Reading an antibody interface on a cupin protein

The surface this antibody covers is mostly loop, with a little strand and a short helix near the target's C-terminus. The target is a cupin type-2 domain-containing protein from Bacillota, possibly a single domain of it, and the binder is an antibody Fv.

Target sequence: METFQLADKMVFSDKSLTKKIIYSDNSILVFVLNFKPGQVLPPHTHPGMVTIVQILQGTAIFTVDGKDTQLTSGQGLICQEKEMLSLQNSGDEDLSLYVTLSPGPENKIFAEEI

Starting binder: VH: QVQLVQSGAEVKKPGASVKVSCKASGYNFTSSNIHWVRQAPGQGLEWIGKIDHKNDNTHFNQKFEDRATLTVDRSTSTVYMELSSLRSEDTAVYYCAKVGLFGLAYWGQGTTVTVSS VL: DIQMTQSPSSLSASVGDRVTITCRTSGNIYIDLAWYQQKPGKAPKLLIYNAAYLQDAVPSRFSGSGSGTDYTLTISSLQPEDFATYYCQHYLEYPFTFGGGTKVEIK

The predicted pose of the binder on its target:
Amino acid sequence: METFQLADKMVFSDKSLTKKIIYSDNSILVFVLNFKPGQVLPPHTHPGMVTIVQILQGTAIFTVDGKDTQLTSGQGLICQEKEMLSLQNSGDEDLSLYVTLSPGPENKIFAEEI
Amino acid sequence: QVQLVQSGAEVKKPGASVKVSCKASGYNFTSSNIHWVRQAPGQGLEWIGKIDHKNDNTHFNQKFEDRATLTVDRSTSTVYMELSSLRSEDTAVYYCAKVGLFGLAYWGQGTTVTVSS
Amino acid sequence: DIQMTQSPSSLSASVGDRVTITCRTSGNIYIDLAWYQQKPGKAPKLLIYNAAYLQDAVPSRFSGSGSGTDYTLTISSLQPEDFATYYCQHYLEYPFTFGGGTKVEIK
Repeated sequence: METFQLADKMVFSDKSLTKKIIYSDNSILVFVLNFKPGQVLPPHTHPGMVTIVQILQGTAIFTVDGKDTQLTSGQGLICQEKEMLSLQNSGDEDLSLYVTLSPGPENKIFAEEI
Repeated sequence: QVQLVQSGAEVKKPGASVKVSCKASGYNFTSSNIHWVRQAPGQGLEWIGKIDHKNDNTHFNQKFEDRATLTVDRSTSTVYMELSSLRSEDTAVYYCAKVGLFGLAYWGQGTTVTVSS
Repeated sequence: DIQMTQSPSSLSASVGDRVTITCRTSGNIYIDLAWYQQKPGKAPKLLIYNAAYLQDAVPSRFSGSGSGTDYTLTISSLQPEDFATYYCQHYLEYPFTFGGGTKVEIK
């Protein structure tokens, strides 16, 4: 059994978004993404994986295959492997996301901290 | 500022080994992998492998798997690449590099390794 | 392993020309592709990541496009400082591989 504290993973930087890993193995990857106002995650896909995103705090505009959706704390989305995902912290407050990818990526670049 | 500073040039004979260092600074060393890439004179870029400094996990290009060793000294924030059983075709500039958001955004200055009889 | 086929291997162009370099992959890499510029005696410099996104401080005359297996780097108006060799590289899965390079020479 392993425990973790979200506060330890909610680390922000003026230089870029941050990614802090909670758990990673062949079956699953879980991490927190943190965005100061105006920071963005550029468009990308998650080949071979389903992505689940939950908003821990703040407000984000998600773009999935060109369609914008605004989500805030307590909401989430599910992104399929071929869907093109990007997001932006469009608010004035810090944004934190709880992200789950399953299965775990074969290429571990997704599991590198930022 | 992220910086990767490599050790100096090496001249080696065939059959010897070489160990190149890459000292990292300006970021949380425990949070990222170091990748190694080489470039023979007049040739393109060739990925050698990477090491996860947190747990020492490595992945190599199969071409180098039997001869390359990557190690980490966490106390000095330094990664080492050792290539054994050197041949003349191992003459190259060896780079360490770090992924930014995506892609290899930060590069060491390169270390020239010359293998000659 | 995913092979990267880059063309042309070299080209000559004049200042102000539009230059196009292509990269074709042996398998679908979605958009997990970077472009690098390398000048003689220097380390490669990341220009573009995720096929189309400019790295910080890269001039806007550089652009990238493509998805799947076909990718393009474009320099909209070639400048004297753009004399260099350009490489594509995928990072979908290990091993990472690079294209063979395109040497851009200024006439």

Binder residues are marked heavy or light and numbered sequentially along each chain; all others are the target's. Every structure and outcome here comes from evaluating computer-modelled interfaces, not from measurement.

At the start, heavy CDR-H1 meets the target's acidic E112 and E113. Heavy CDR-H3 lies against L17, L41, P42 and the helix residue I109. The light chain covers P42, P43, H44, P47 and M84 and also reaches N107 and I109. Each mutant is made from the incumbent, the best design so far, and compared with it.

Problem. Is the mutant with heavy S to T at position 31 predicted to bind more strongly?

Solution. No, it is predicted to bind about as well, and the incumbent stays. This CDR-H1 serine rests against target E113, and their backbones share a hydrogen bond. Threonine adds only a methyl group, but the mutant cannot be placed reliably, so its contacts are unknown.

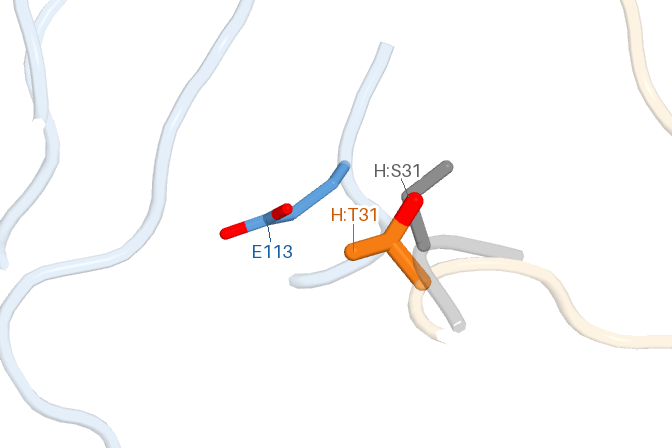
Heavy S to T at position 31 near target E113, laid onto the earlier pose, with the old side chain gray, the new one orange and target residues blue. Only one of the repeated predictions is pictured each time, with dashes for its possible hydrogen bonds; the text counts only contacts that most of the models share.

Problem. Is heavy K to Y at position 54, with light Y to F at position 30, expected to enhance affinity, reduce it or be neutral?

Solution. The prediction is affinity-reducing. Heavy K54 in CDR-H2 has no lasting target contact, while light Y30 in CDR-L1 leans on P47. The mutant sheds a charge and a hydroxyl and has no dependable pose. This comparison cannot divide the blame.

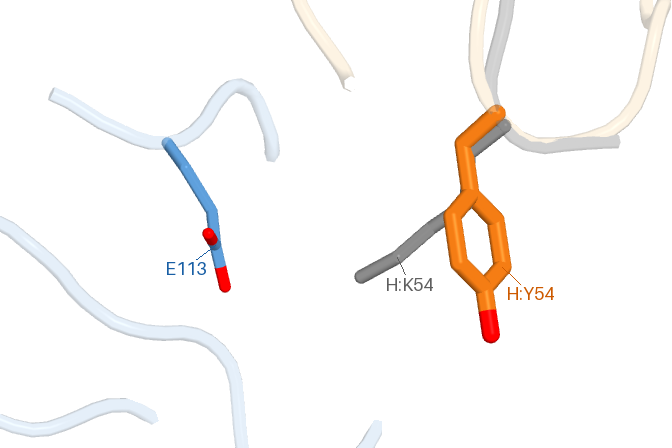
Heavy K to Y at position 54 near target E113, laid onto the earlier pose.

Problem. True or false: light Y to Q at position 30, L to S at position 92 and E to S at position 93 together are predicted to outperform the incumbent.

Solution. False, they are predicted to underperform. Light Y30 and L92 both touch target P47, L92 has a backbone hydrogen bond with N107, and E93 only grazes N107. The new pose is uncertain, but smaller polar side chains plausibly make a poorer cover for proline's nonpolar ring.

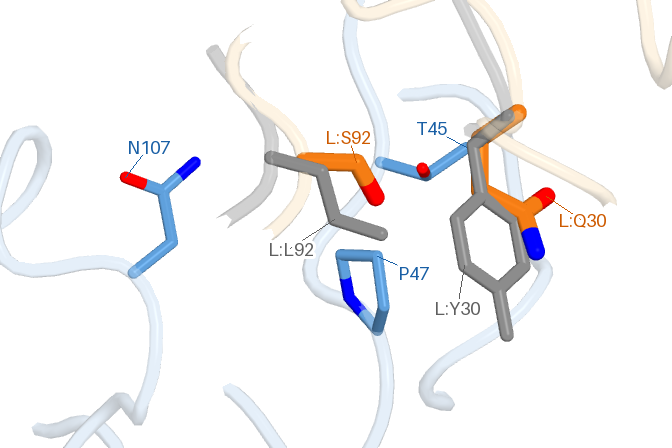
Light Y to Q at position 30 and L to S at position 92, with target T45, P47 and N107.

Problem. Do heavy V to I at position 99, heavy G to D at position 100 and light L to Y at position 92 make a stronger predicted binder?

Solution. No, a weaker one. In CDR-H3, heavy V99 contacts target I109 and G100 skims I114, while light L92 sits by P47 and N107. Every replacement adds bulk, and aspartate also trades flexibility for charge. Crowding is possible, but no trustworthy pose shows it.

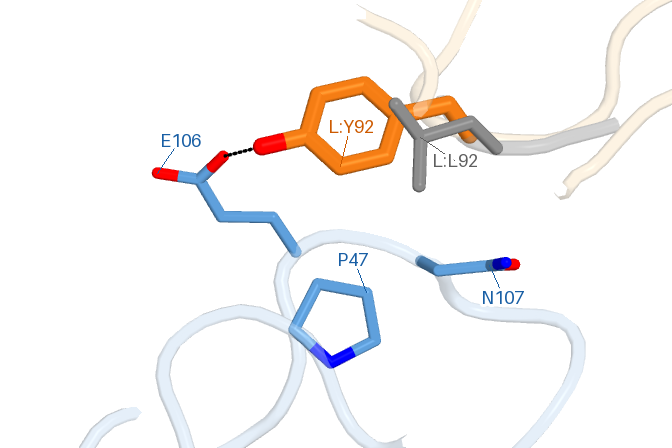
Light L to Y at position 92, with target P47, E106 and N107.

Problem. Categorise the predicted effect on affinity of heavy W in place of L, that is, L to W at position 101.

Solution. Affinity-reducing. The leucine lies against target L17 and P42. Tryptophan is also hydrophobic, yet the mutant's placement is unresolved. Its broad, rigid ring may fit this spot badly.

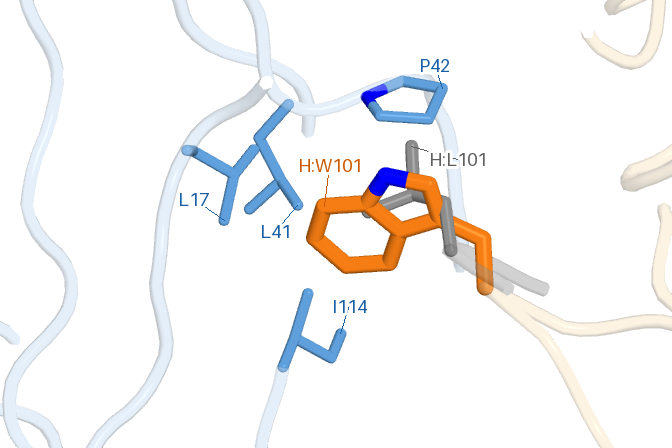
Heavy L to W at position 101, with target L17, L41, P42 and I114.

Problem. True or false: light Y to F at position 30, alone, should beat the incumbent.

Solution. False, it is predicted to fall behind, and its pose is uncertain. This replacement can thus do harm without the change at heavy 54. Phenylalanine keeps a ring to offer P47, so the hydroxyl seems to matter, though the known contact does not say why.

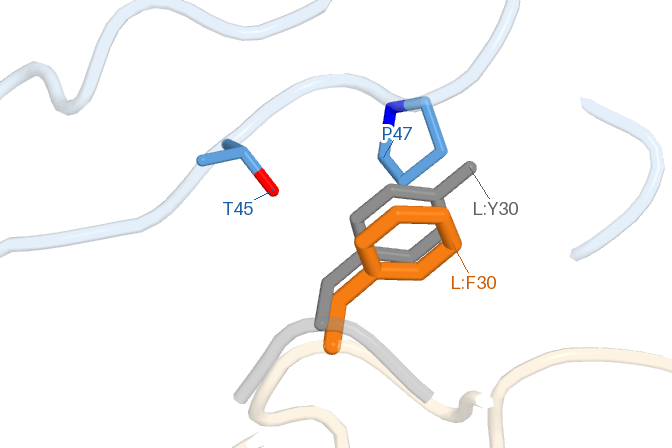
Light Y to F at position 30, with target T45 and P47.

Problem. Is stronger binding predicted for heavy L to N at position 101 with light Y to I at position 91?

Solution. No, weaker binding is predicted. Heavy L101 covers target L17 and P42, and light Y91 in CDR-L3 covers I109. One nonpolar contact is handed to a polar amide and the other loses its ring. Either could hurt, and the model settles on no clear pose.

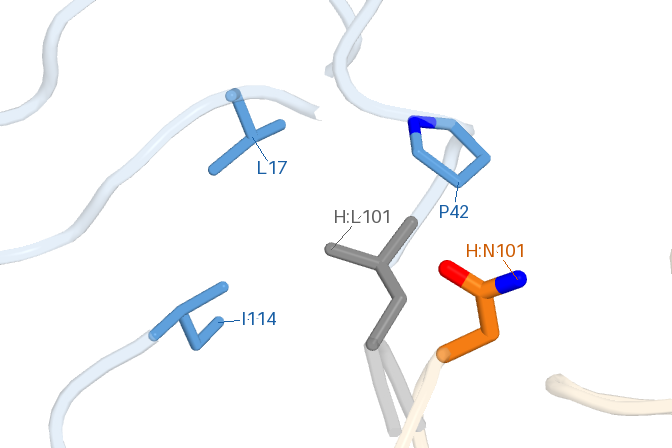
Heavy L to N at position 101, laid onto the earlier pose, with target L17, P42 and I114.

Problem. Where does heavy S to Y at position 31 fall: enhancing, reducing or neutral for predicted affinity?

Solution. It is affinity-enhancing and becomes the incumbent. Tyrosine still touches target E113, though without the backbone hydrogen bond in this model, and now reaches I21 on a strand. Elsewhere, heavy V99 meets E112 and light Y94 hydrogen-bonds to the K108 backbone. Reach may explain the gain, since the ring spans a gap that serine and threonine are probably too short to cross.

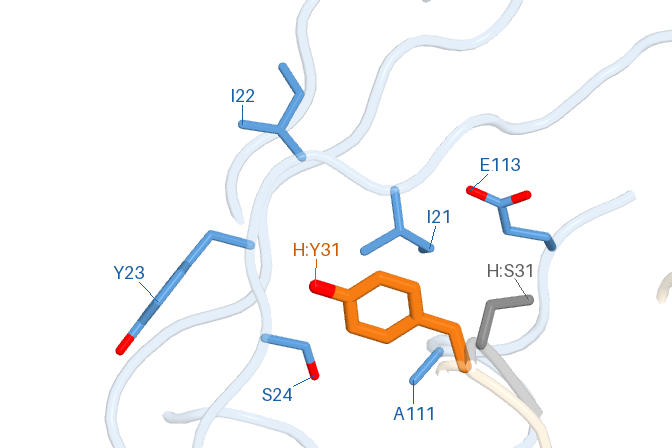
Heavy S to Y at position 31, with the old binder laid onto the new pose and target residues including I21, Y23 and E113.

Problem. True or false: heavy F to W at position 102 is expected to outdo the incumbent.

Solution. False, it is expected to do worse. This CDR-H3 phenylalanine contacts target L41, P42 and H44. Tryptophan keeps L41 and H44 and adds I109, but gives up P42, as does light Y49. Light Y30 picks up P47 and light Y94 picks up E106. Uncovering P42 may outweigh these gains.

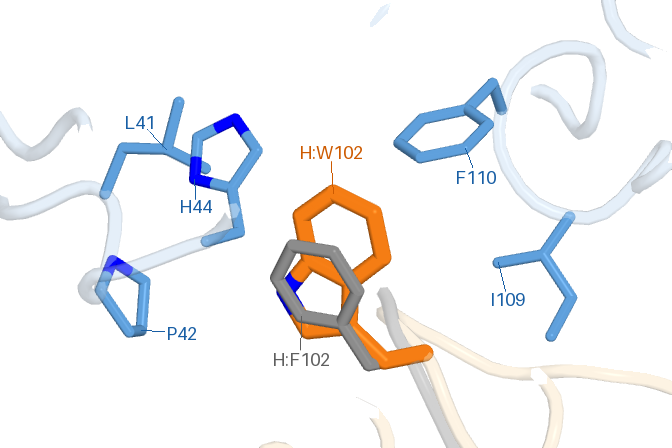
Heavy F to W at position 102, with target L41, P42, H44, I109 and F110.

Problem. Does light I to L at position 31 give a stronger predicted binder?

Solution. Yes, and it takes over as incumbent. Isoleucine in CDR-L1 touches target P43 and M84, whereas leucine here touches only M84. Heavy S32 gains a hydrogen bond to E112, heavy K98 contacts E112 as V99 lets go, and light N50 meets P42. The local contacts do not explain the gain, which may reflect a wider resettling.

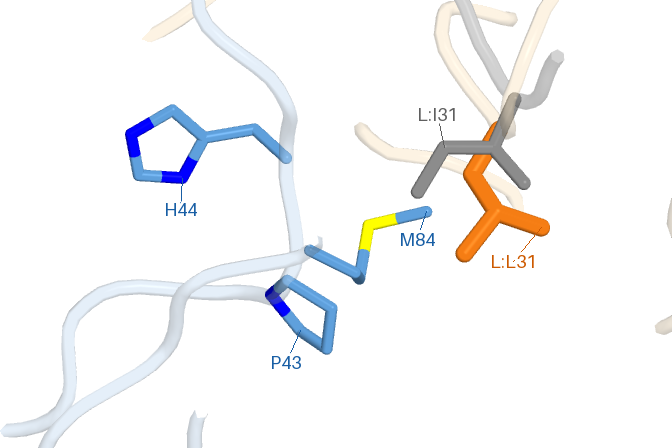
Light I to L at position 31, with target P43, H44 and M84.

Problem. Categorise heavy I to M at position 34, with heavy F to W at position 102, by predicted effect on affinity.

Solution. Affinity-enhancing, and both replacements carry forward. Neither residue at heavy 34 holds a target contact. Tryptophan now adds I109 while keeping L41, H44 and also P42, which fits the idea that its larger ring pays only if P42 stays covered. Heavy 34 and light 31 both differ from its earlier test, so no single replacement earns the credit.

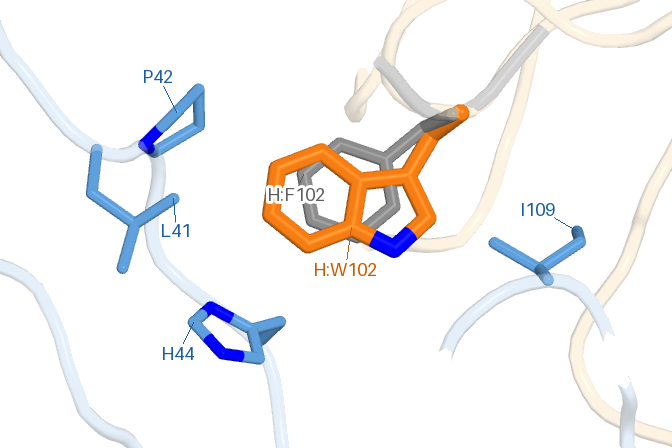
Heavy F to W at position 102, with target L41, P42, H44 and I109.

Problem. True or false: heavy L to F at position 104 is predicted to surpass the incumbent.

Solution. False, the two are predicted to tie, and leucine stays. Neither side chain at this CDR-H3 position engages the target, so the added ring apparently offers the interface nothing.

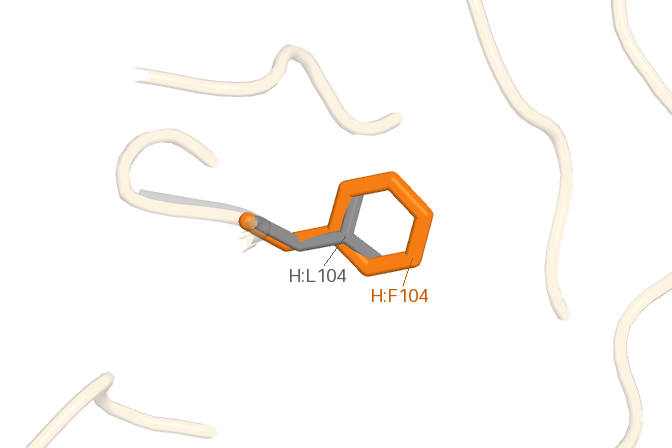
Heavy L to F at position 104, with no target residue close enough to draw.

Problem. Should heavy H to N at position 53 strengthen binding?

Solution. No, the modelled binding is weaker. Neither residue makes steady target contact, yet heavy N28 loses E113 and heavy K54 loses a hydrogen bond to the target's S24 backbone. The CDR-H2 histidine may help hold nearby loops in position.

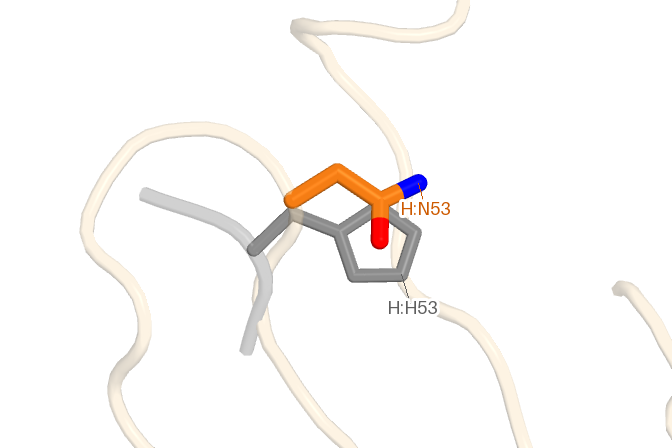
Heavy H to N at position 53, with no target residue near enough to show.

Problem. How would you class the predicted affinity effect of heavy N to E at position 57, light L to I at position 31 and light Y to F at position 49?

Solution. Affinity-enhancing, and this mutant becomes the incumbent. Heavy N57 in CDR-H2 hardly reaches target N26, whereas glutamate forms a salt bridge with K108. Light F49, in the framework, settles against P42, which tyrosine only brushed. Light 31 returns to isoleucine, keeping M84 but not P43. Light L92 gains P47, while light Y30 loses T45 and light N50 loses P42. Charge pairing and better proline cover are plausible causes, but neither is isolated.

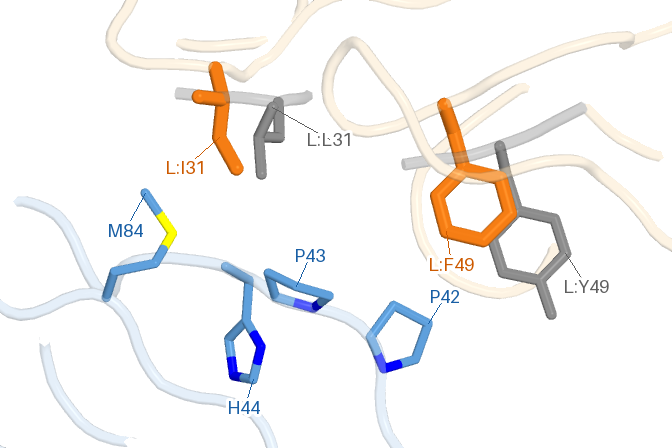
Light L to I at position 31 and Y to F at position 49, with target P42, P43, H44 and M84.

Problem. True or false: heavy K to Y at position 98, light D to F at position 32 and light Y to D at position 94 are expected to outperform the incumbent.

Solution. False, they are predicted to do far worse, with no credible pose. Heavy K98 forms a salt bridge with target E112 that tyrosine cannot make. Light Y94 lies against N107 and hydrogen-bonds to the K108 backbone, probably beyond aspartate's reach. Light D32 scarcely touches P47. The individual costs cannot be separated.

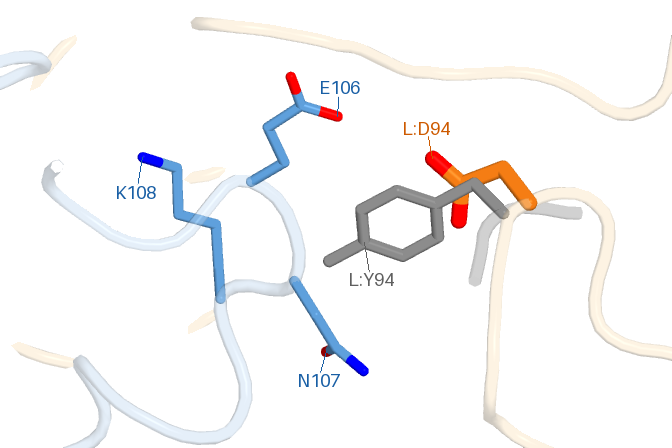
Light Y to D at position 94, laid onto the earlier pose, with target E106, N107 and K108.

The incumbent is therefore the overall best, with a confidently modelled interface and far better predicted binding than the start. It carries heavy Y31, M34, E57 and W102 and light F49.

Final binder: VH: QVQLVQSGAEVKKPGASVKVSCKASGYNFTYSNMHWVRQAPGQGLEWIGKIDHKNDETHFNQKFEDRATLTVDRSTSTVYMELSSLRSEDTAVYYCAKVGLWGLAYWGQGTTVTVSS VL: DIQMTQSPSSLSASVGDRVTITCRTSGNIYIDLAWYQQKPGKAPKLLIFNAAYLQDAVPSRFSGSGSGTDYTLTISSLQPEDFATYYCQHYLEYPFTFGGGTKVEIK

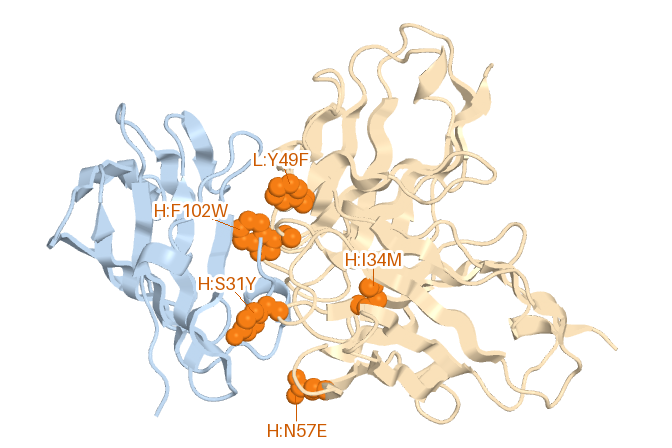
The final complex, with the target pale blue, the binder pale orange and side chains that differ from the start as orange spheres.

What does this target want? The predictions favor nonpolar cover for L17, L41, P42 and I109: leucine at heavy 101, valine at heavy 99 and rings at heavy 102 and light 49, 53, 91 and 96. Tryptophan at heavy 102 is favored only in a setting where P42 stays covered. Light 31 offers M84 a branched aliphatic side chain, and light L92 covers P47.

Around this patch, the favored design pairs charges, heavy K98 with target E112 and heavy E57 with K108. Tyrosine at heavy 31 spans I21 and E113, and tyrosine at light 94 reaches the K108 backbone.

The predictions argue against tryptophan at heavy 101, dropping the hydroxyl of light Y30, and exchanging heavy H53 for asparagine, even though that histidine has no steady target contact. Less certainly, since these replacements come in groups, they discourage putting small polar residues against nonpolar target surface and removing the partner of E112.